# An antibody Fv against a Streptomyces ATPase

The target is a Streptomyces ATPase, possibly a single domain of it. The site is a largely helical surface mixing charged and hydrophobic side chains.

Target sequence: MTDHTQQPVTITSFGYGHAPAPEATAVYDVRAHFRDPHVDPALRHQTAESPDVFATVMNTPGVAALVDCIVHTVFSYRAGPTPAPITIAIGCVGGRHRSAAIAIRVAQILAGAQMPATLEHRDIARPVIARPETSTGDTAPATAAGGR

Starting Fv: VH: EVQLQESGPSLVKPSQTLSLTCSVTGDSITSRFWSWIRKFPGNKLEYMGYIMSNGVTFYHPSLKSRISITRDTSKNQYYLQLNSVTTEDTATYYCARYYLDYWGQGTSVTVSS VL: DIVLTQSPATLSVTPGDSVSLSCRASQSVEHSLHWYQQKSHESPRLLIKYVSGRASGIPSRFSGSGSGTDFTLSINSVETEDFGMYFCQQDDKNPHTFGGGTKLEIK

Modelled complex:
């Protein structure tokens, strides 16, 4: 019988506009490639806890595939010969929409794979970012985001 | 395009084992998660279970003593085995991707003496 | 097990009518509530994912709403191709479960 010691898995969503990426085993930056130009601007003030925000993120091309990749990253780390905590950080600009929704879905799938994860949303309750920032963790959105 | 197709017997006797194959094209079986669902007479759907890409399975608790879901990655196929069937296992059986966004065409299985 | 209760069991309507189909969960399923259509002799077809998100190729007359335990599928101006079975499904918790279905039929 193999060693059944199970190290914890933590999935953290965050916003680069609020603070640098947390220290993690892997960091997924979802700022640049998953903007949906058809997204309703009224969703800006909701969070991924809203079904409309969640559905918009999950229907963005490439996002479902990214969720699968993140899950497989966790599987790969768990399969390694040396047990250690696994922390995954997923970041968008504000930490309210893309990163939070992706984190929620990753955690759901991991639970079904017998790898229950602690889900943390660092910035989901923080204000909508209204202006450009010069913080160290926010390089691409500071130059591209229109509502800065 | 992802395509799934069920194959196997259409008639099985009570107490025997039902064995079904799902052949998958357009997707790698090891990069996704895969499910079996059945529809009883009377239009009732039951989620039977799944196999994850890391080999972890889940089975509906009512079936756990009788069900096995396995795969053969070299053939890009996954399988359902249901032991000790009764007439109550008469149903249309579907394979589907875990997210239930792609389904096979279904195969009708009758359990009868 | 999370029980999904669909009502009504049957809706008889004329093409052009607008309808709402109910799905109620025995406990919260968060955002992980999805809707499927199944016509006679066909496999189920994904209509709505995550409560309100139309799947690719689904006409805009289909919409979903709700949260937690109470969910609705709406069809604005039913077309003849819409008749068939409608199921809600949750994948928030194992075992994943389906509702009992609503049959949409011509009056």
């Amino acid at each position: 019988m193999t060693d059944h010691t199970q190290q914890p898995v933590t999935i953290t969503s965050f916003g680069y506009g609020h603070a640098p990426a947390p220290e993690a085993t892997a960091v997924y930056d979802v700022r640049a490639h998953f903007r949906d130009p058809h997204v309703d601007p009224a969703l800006r003030h909701q969070t991924a806890e809203s079904p409309d925000v969640f559905a918009t993120v999950m229907n963005t091309p490439g996002v479902a595939a990214l969720v699968d990749c993140i899950v497989h990253t966790v599987f790969s780390y768990r399969a390694g010969p040396t047990p250690a905590p696994i922390t995954i950080a997923i970041g968008c600009v504000g930490g309210r929409h893309r990163s939070a929704a992706i984190a929620i879905r990753v955690a759901q799938i991991l639970a079904g794979a017998q790898m229950p994860a602690t889900l943390e949303h660092r910035d989901i309750a923080r204000p909508v970012i209204a202006r450009p920032e010069t913080s160290t963790g926010d390089t691409a959105p500071a130059t591209a985001a229109g509502g800065r | 395009e992802v395509q799934l197709q069920e194959s196997g017997p259409s008639l099985v006797k009570p107490s025997q084992t039902l064995s079904l194959t799902c052949s998958v094209t357009g997707d790698s079986i090891t990069s996704r998660f895969w499910s079996w669902i059945r529809k009883f007479p009377g239009n009732k759907l039951e989620y039977m279970g799944y196999i994850m890409s890391n080999g972890v399975t889940f089975y509906h608790p009512s079936l756990k003593s009788r069900i096995s879901i396995t795969r053969d990655t070299s053939k890009n196929q996954y399988y359902l085995q249901l032991n000790s069937v009764t007439t109550e296992d008469t149903a249309t059986y579907y394979c589907a991707r875990y997210y239930l966004d792609y389904w096979g065409q279904g195969t009708s299985v009758t359990v009868s003496s | 097990d999370i029980v999904l209760t669909q009502s009504p069991a049957t809706l008889s309507v004329t093409p052009g009518d607008s309808v709402s189909l109910s799905c109620r969960a025995s406990q919260s399923v968060e955002h992980s509530l999805h809707w499927y259509q199944q016509k006679s002799h066909e496999s189920p077809r994904l209509l709505i994912k995550y409560v309100s998100g139309r799947a690719s190729g689904i006409p805009s007359r289909f919409s979903g709403s709700g949260s937690g335990t109470d969910f609705t599928l709406s069809i604005n101006s039913v077309e003849t191709e819409d008749f068939g079975m409608y199921f809600c499904q949750q994948d928030d918790k194992n075992p994943h479960t389906f509702g009992g279905g609503t049959k949409l039929e011509i009056k």

Every structure here, and every gain, loss or tie, is a computational estimate rather than a measurement. Numbering runs sequentially along each chain. Antibody residues are marked heavy or light, and unmarked residues are the target's. Each mutant is built on and compared with the current lead, initially the starting Fv.

## The heavy-chain loops and their neighbours

What does heavy p.Tyr50Gln + p.Ser53Asn do in CDR-H2?

Prediction: The modelled interface deteriorates sharply. Heavy Asn53 keeps serine's hydrogen bond to His72, but heavy Gln50 loses tyrosine's contact and backbone hydrogen bond with Gly112. Glutamine may be too short to replace the ring.

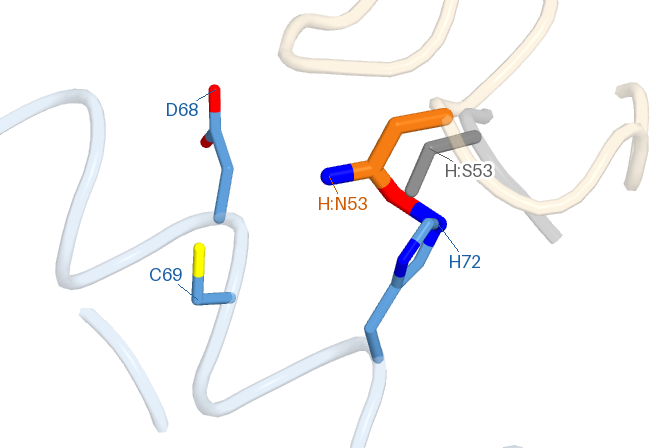
Heavy p.Ser53Asn near Asp68 and His72, with the old binder overlaid on the new pose; close-ups show old side chains gray, new ones orange and target residues blue. These views use one predicted model apiece and draw its polar contacts as dashes; a bond that most other predictions lack is treated as absent in the text.

How does heavy p.Ser31Glu + p.Phe33Met + p.Tyr99Arg fare?

Prediction: It underperforms badly in silico. In CDR-H1, heavy position 31 stays peripheral, while heavy Met33 keeps Ile109 but loses phenylalanine's contacts with His72 and Phe75. In CDR-H3, heavy Arg99 forms a salt bridge with Asp68 but gives up Arg105 and Ile109. The charge pair apparently cannot replace two aromatic rings.

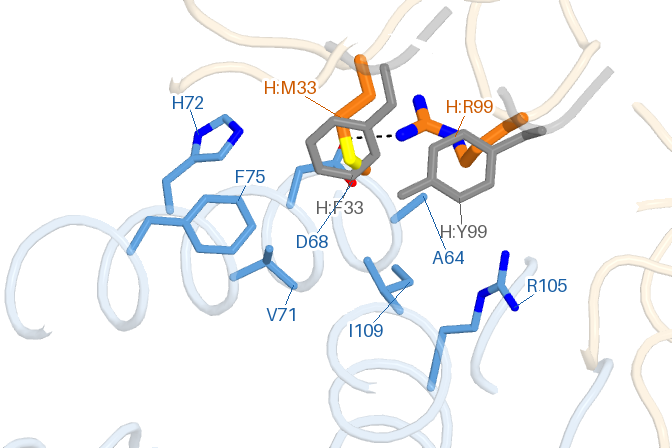
Heavy p.Tyr99Arg + p.Phe33Met near Asp68, His72, Phe75 and Ile109.

What about heavy p.Ser53Asp + p.Val56Leu?

Prediction: This pair is far less likely to bind, by the model. Heavy Asp53 still hydrogen-bonds to His72, but heavy Leu56 loses valine's hold on Ala113 and Gln114. Heavy Phe33 also leaves His72, so the larger side chains may displace neighbouring loops.

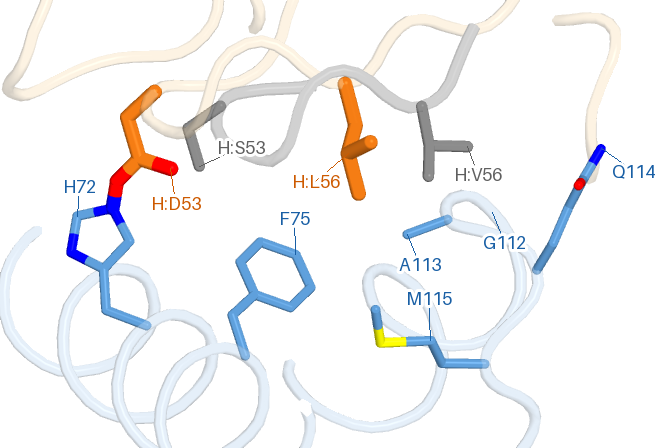
Heavy p.Ser53Asp + p.Val56Leu near His72, Ala113 and Gln114.

What follows from heavy p.Tyr50Phe + light p.Gly53Ala + light p.Asn94Gly?

Prediction: The combination is predicted to be strongly deleterious. Lacking a hydroxyl, heavy Phe50 loses the Gly112 hydrogen bond and rests against Ala113. Both light positions remain marginal. Heavy Arg32 also loses its salt bridge to Asp68, suggesting a wider shift.

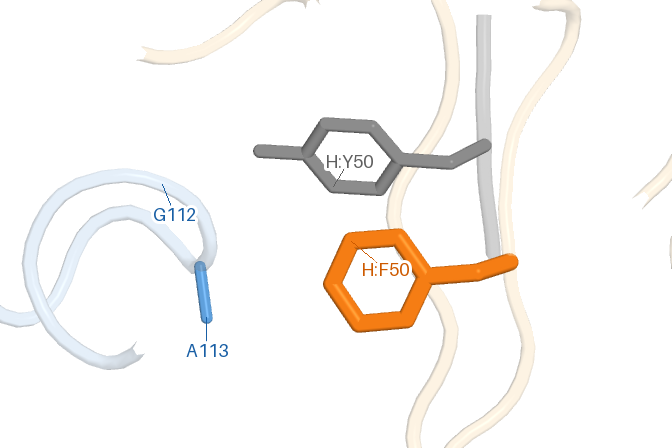
Heavy p.Tyr50Phe beside Gly112 and Ala113.

How does heavy p.Tyr99Phe + light p.Gly53Val compare?

Prediction: It does much worse in silico, with no reliable placement. Phenylalanine cannot make heavy Tyr99's side-chain hydrogen bond to Asp68, and valine may strain CDR-L2 where light Gly53 skims Ala55 and Asn59. Either could be responsible.

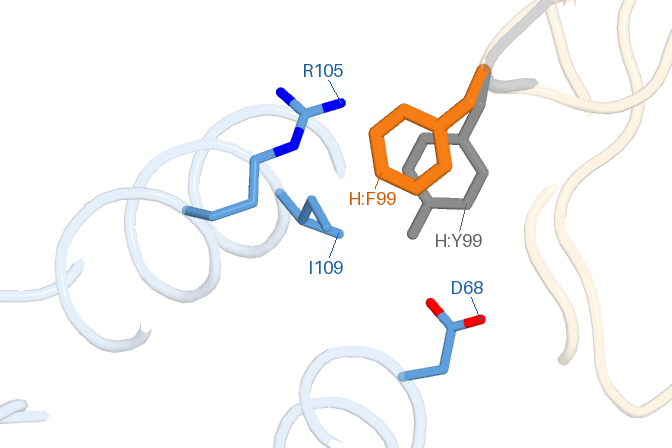
Heavy p.Tyr99Phe near Asp68, Arg105 and Ile109, overlaid on the earlier pose.

## Around CDR-L1 and CDR-L2

What happens with light p.Lys49Gly + p.Val51Ile?

Prediction: The modelled interface improves, and this becomes the current lead. Light framework position 49 gives up its hydrogen bond to Asn59, while light Ile51 meets Pro51 as valine did. Heavy Tyr98 gains Ile109 as heavy Phe33 loses it. A larger hydrophobic side chain may suit the proline, but the contacts do not clearly explain the gain.

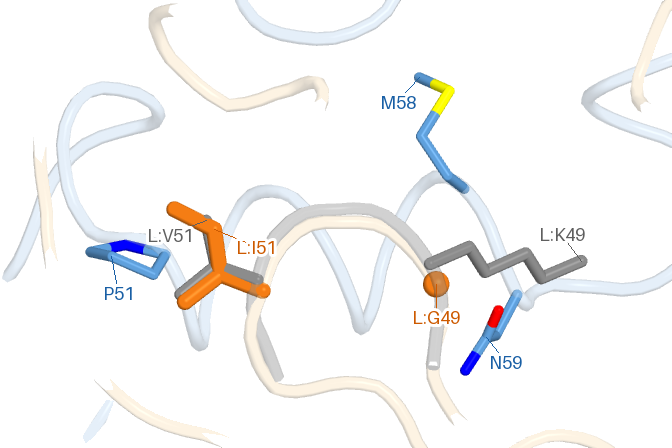
Light p.Lys49Gly + p.Val51Ile near Pro51, Met58 and Asn59.

What is the effect of light p.His31Phe + p.Tyr50His + p.Gly53Asp?

Prediction: Binding becomes far less likely in the model, which finds no dependable pose. In the lead, light His31 hydrogen-bonds to the Ala48 backbone, which a phenylalanine side chain cannot do. Light Tyr50 covers Phe54, Ala55 and Met58 and bonds to Arg105, probably too broad a job for histidine. Light Asp53 also adds charge beside the target.

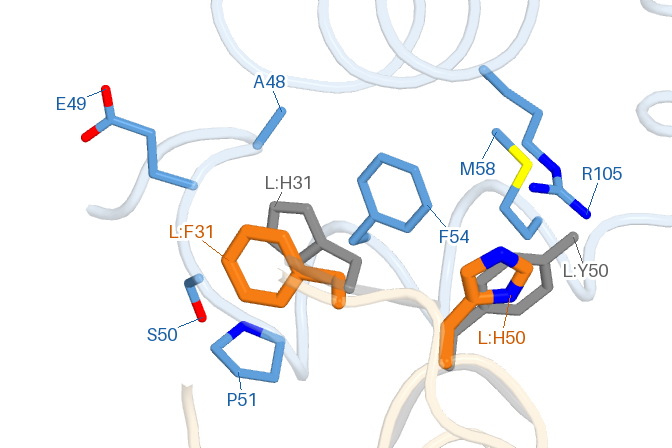
Light p.Tyr50His + p.His31Phe near Ala48, Phe54, Met58 and Arg105, overlaid on the earlier pose.

## CDR-L3 and the surrounding loops

Where does heavy p.Ser53Gly + light p.Asp92Ala + light p.Asn94Ser land?

Prediction: It outperforms the current lead in silico and replaces it. Heavy Gly53 bonds to His72 through its backbone, and heavy Phe33 and heavy Asn54 now touch that histidine. Light Ser94 keeps the Gly112 backbone bond and nestles closer. Light Ala92 drops a hydrogen bond to Gln108, and heavy Tyr50 drops its bond to Gly112. Smaller side chains may allow a snugger fit, though no mutation is isolated.

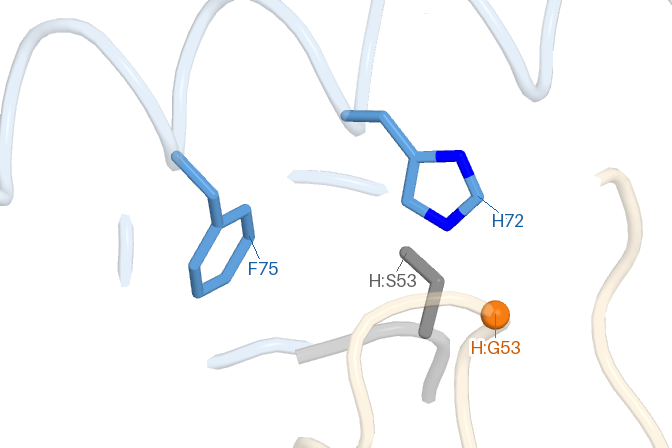
Heavy p.Ser53Gly beside His72 and Phe75.

What does light p.Gly53Ser + p.Asp91Ile do?

Prediction: The pair is predicted to be highly deleterious, leaving the pose uncertain. Isoleucine cannot reproduce light Asp91's salt bridge with Arg105, a plausible cause. Light Ser53 may also disturb CDR-L2.

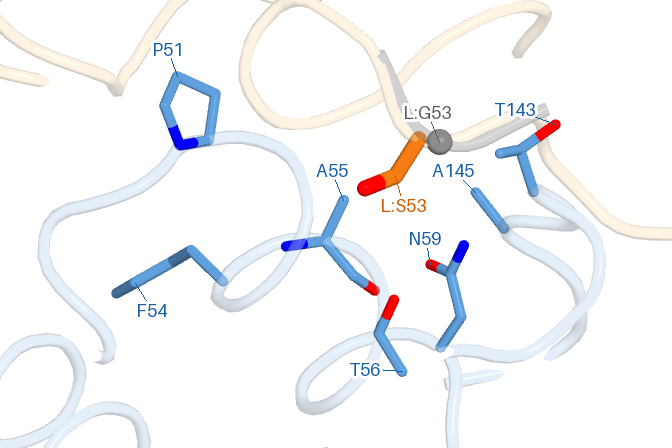
Light p.Gly53Ser near Ala55 and Asn59, overlaid on the earlier pose.

How does heavy p.Ser31Glu + p.Phe33Tyr perform?

Prediction: It falls far behind in silico, without a trustworthy pose. Heavy Phe33 lies against Asp68, Val71 and His72 in the lead, perhaps leaving no room for a hydroxyl. Heavy Glu31 could also be repelled by Asp68.

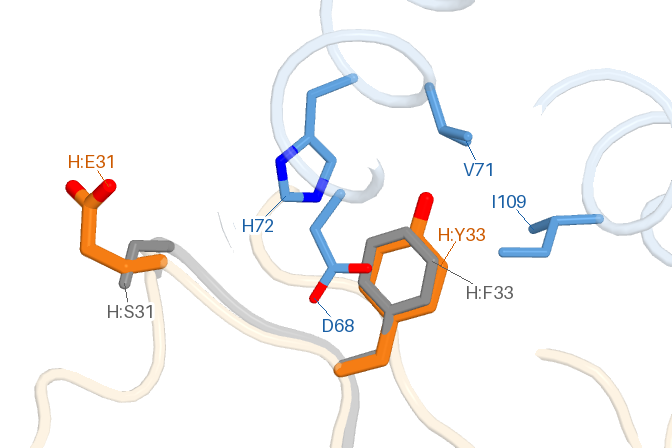
Heavy p.Phe33Tyr + p.Ser31Glu near Asp68, Val71 and His72, overlaid on the earlier pose.

And heavy p.Asn54Ser + p.Arg97Lys + p.Tyr99Arg?

Prediction: The modelled interface deteriorates. Heavy Arg99 only grazes Ala64, whereas tyrosine also met Asp68, Ile109 and Arg148. Heavy Ser54 loosens from His72, and heavy Lys97 loses a faint contact with Arg148. The missing ring probably costs most.

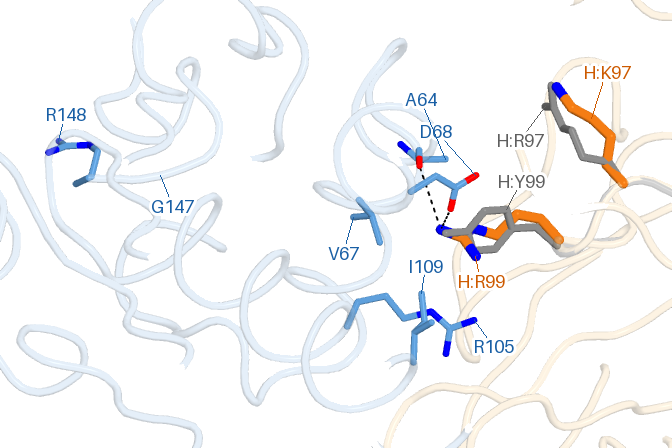
Heavy p.Tyr99Arg + p.Arg97Lys near Ala64, Asp68, Ile109 and Arg148.

What comes of heavy p.Tyr102Arg + light p.Ser94Thr?

Prediction: The pair is predicted to be about neutral and is not carried forward. Heavy position 102 has no lasting target contact either way. Light Thr94 retains a hydroxyl and serine's contacts with Gly112.

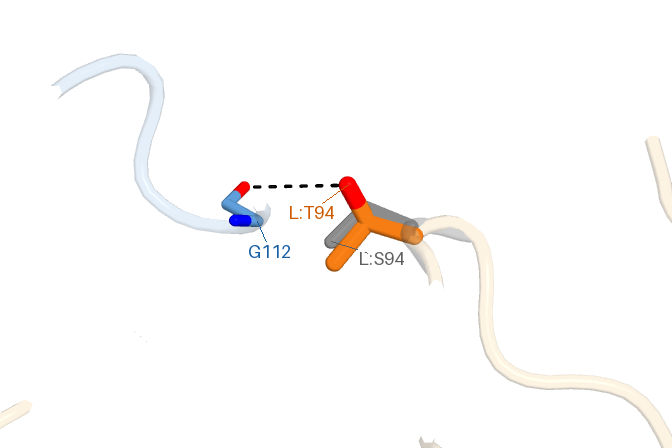
Light p.Ser94Thr beside Gly112.

How does heavy p.Tyr102Phe + light p.Ser56Met + light p.Asp91Gly fare?

Prediction: It is much less likely to bind, by the model, and cannot be placed reliably. Neither heavy Tyr102 nor light Ser56 steadily touches the target, so suspicion falls on losing light Asp91's carboxylate opposite Arg105.

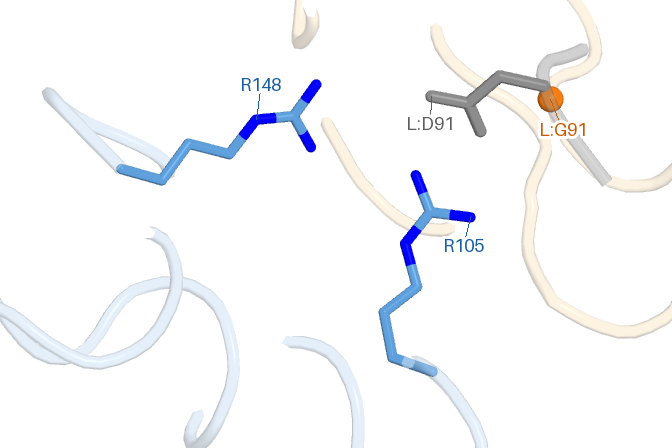
Light p.Asp91Gly near Arg105 and Arg148, overlaid on the earlier pose.

## The rim of the light chain and the central contacts

What about heavy p.Tyr99Phe + light p.Ser52Trp?

Prediction: The mutant underperforms severely in silico, with no settled pose. Both mutations remove a hydroxyl from a residue bonded to a target aspartate: heavy Tyr99 to Asp68, and light Ser52 to Asp52. Tryptophan's bulk may add to the cost.

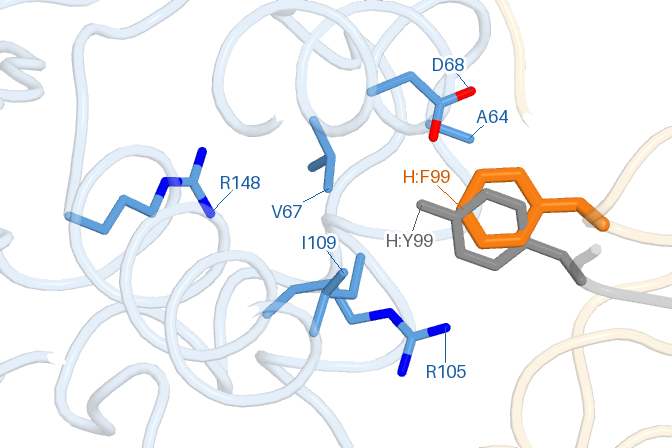
Heavy p.Tyr99Phe near Asp68, Ile109 and Arg148.

What happens with heavy p.Tyr99Thr + light p.Ser32Asp + light p.Tyr50Leu?

Prediction: The modelled interface deteriorates greatly, and its geometry is unreliable. Threonine lacks heavy Tyr99's reach, and leucine cannot make light Tyr50's hydrogen bonds to Arg105 and Arg148. Light Asp32 replaces a serine bonded to Arg105 and Gln108; any new attraction seems insufficient.

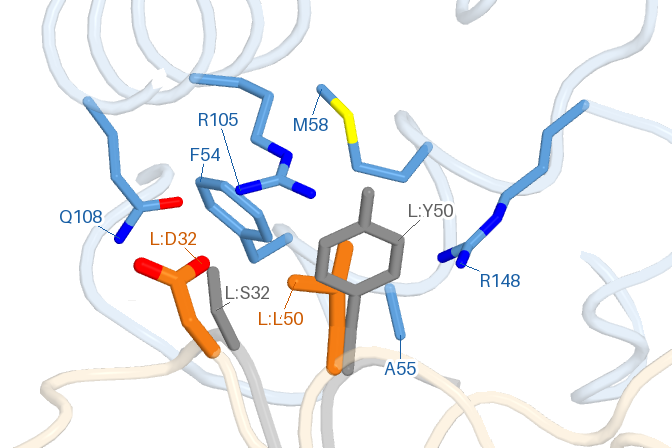
Light p.Tyr50Leu + p.Ser32Asp near Phe54, Arg105 and Gln108, overlaid on the earlier pose.

How does heavy p.Ser31Pro + light p.Asp91Arg + light p.Ala92Thr compare?

Prediction: It is predicted to be severely deleterious, with no convincing pose. Light Arg91 swaps Arg105's salt-bridge partner for a like charge, probably causing repulsion. The other positions only brush the target, though proline could distort CDR-H1.

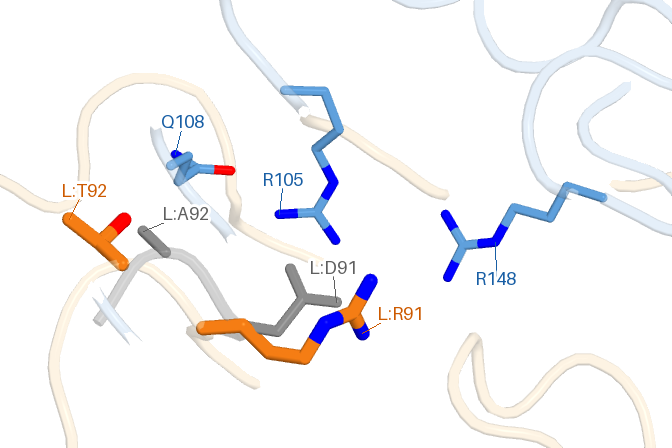
Light p.Asp91Arg + p.Ala92Thr near Arg105 and Gln108, overlaid on the earlier pose.

## What this target wants

The best design carries heavy p.Ser53Gly and light p.Lys49Gly + p.Val51Ile + p.Asp92Ala + p.Asn94Ser. It outperforms the start in silico, with a confidently modelled interface.

Final Fv: VH: EVQLQESGPSLVKPSQTLSLTCSVTGDSITSRFWSWIRKFPGNKLEYMGYIMGNGVTFYHPSLKSRISITRDTSKNQYYLQLNSVTTEDTATYYCARYYLDYWGQGTSVTVSS VL: DIVLTQSPATLSVTPGDSVSLSCRASQSVEHSLHWYQQKSHESPRLLIGYISGRASGIPSRFSGSGSGTDFTLSINSVETEDFGMYFCQQDAKSPHTFGGGTKLEIK

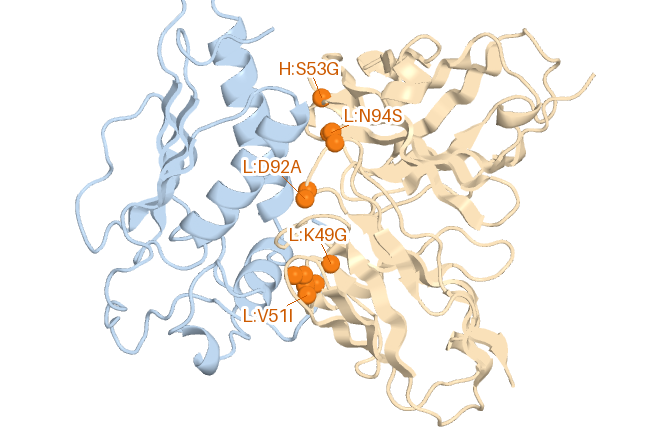
The final complex, target pale blue and binder pale orange, with side chains that differ from the start as orange spheres.

Because mutations always come in groups, each preference is an inference. The predictions favor surrounding Arg105 with an acid at light 91, serine at light 32 and tyrosine at light 50, whose ring also covers Phe54 and Met58. They favor meeting Asp68 with tyrosine at heavy 99 and arginine at heavy 32, and Val71 and His72 with phenylalanine at heavy 33.

Around the edges, they favor glycine at heavy 53, serine or threonine at light 94, a branched hydrophobic residue at light 51, and hydrogen-bonding light His31 and light Ser52. They argue against removing the light Asp91 charge, replacing heavy Tyr99 or light Tyr50, or enlarging heavy Ser31 or either chain's position 53.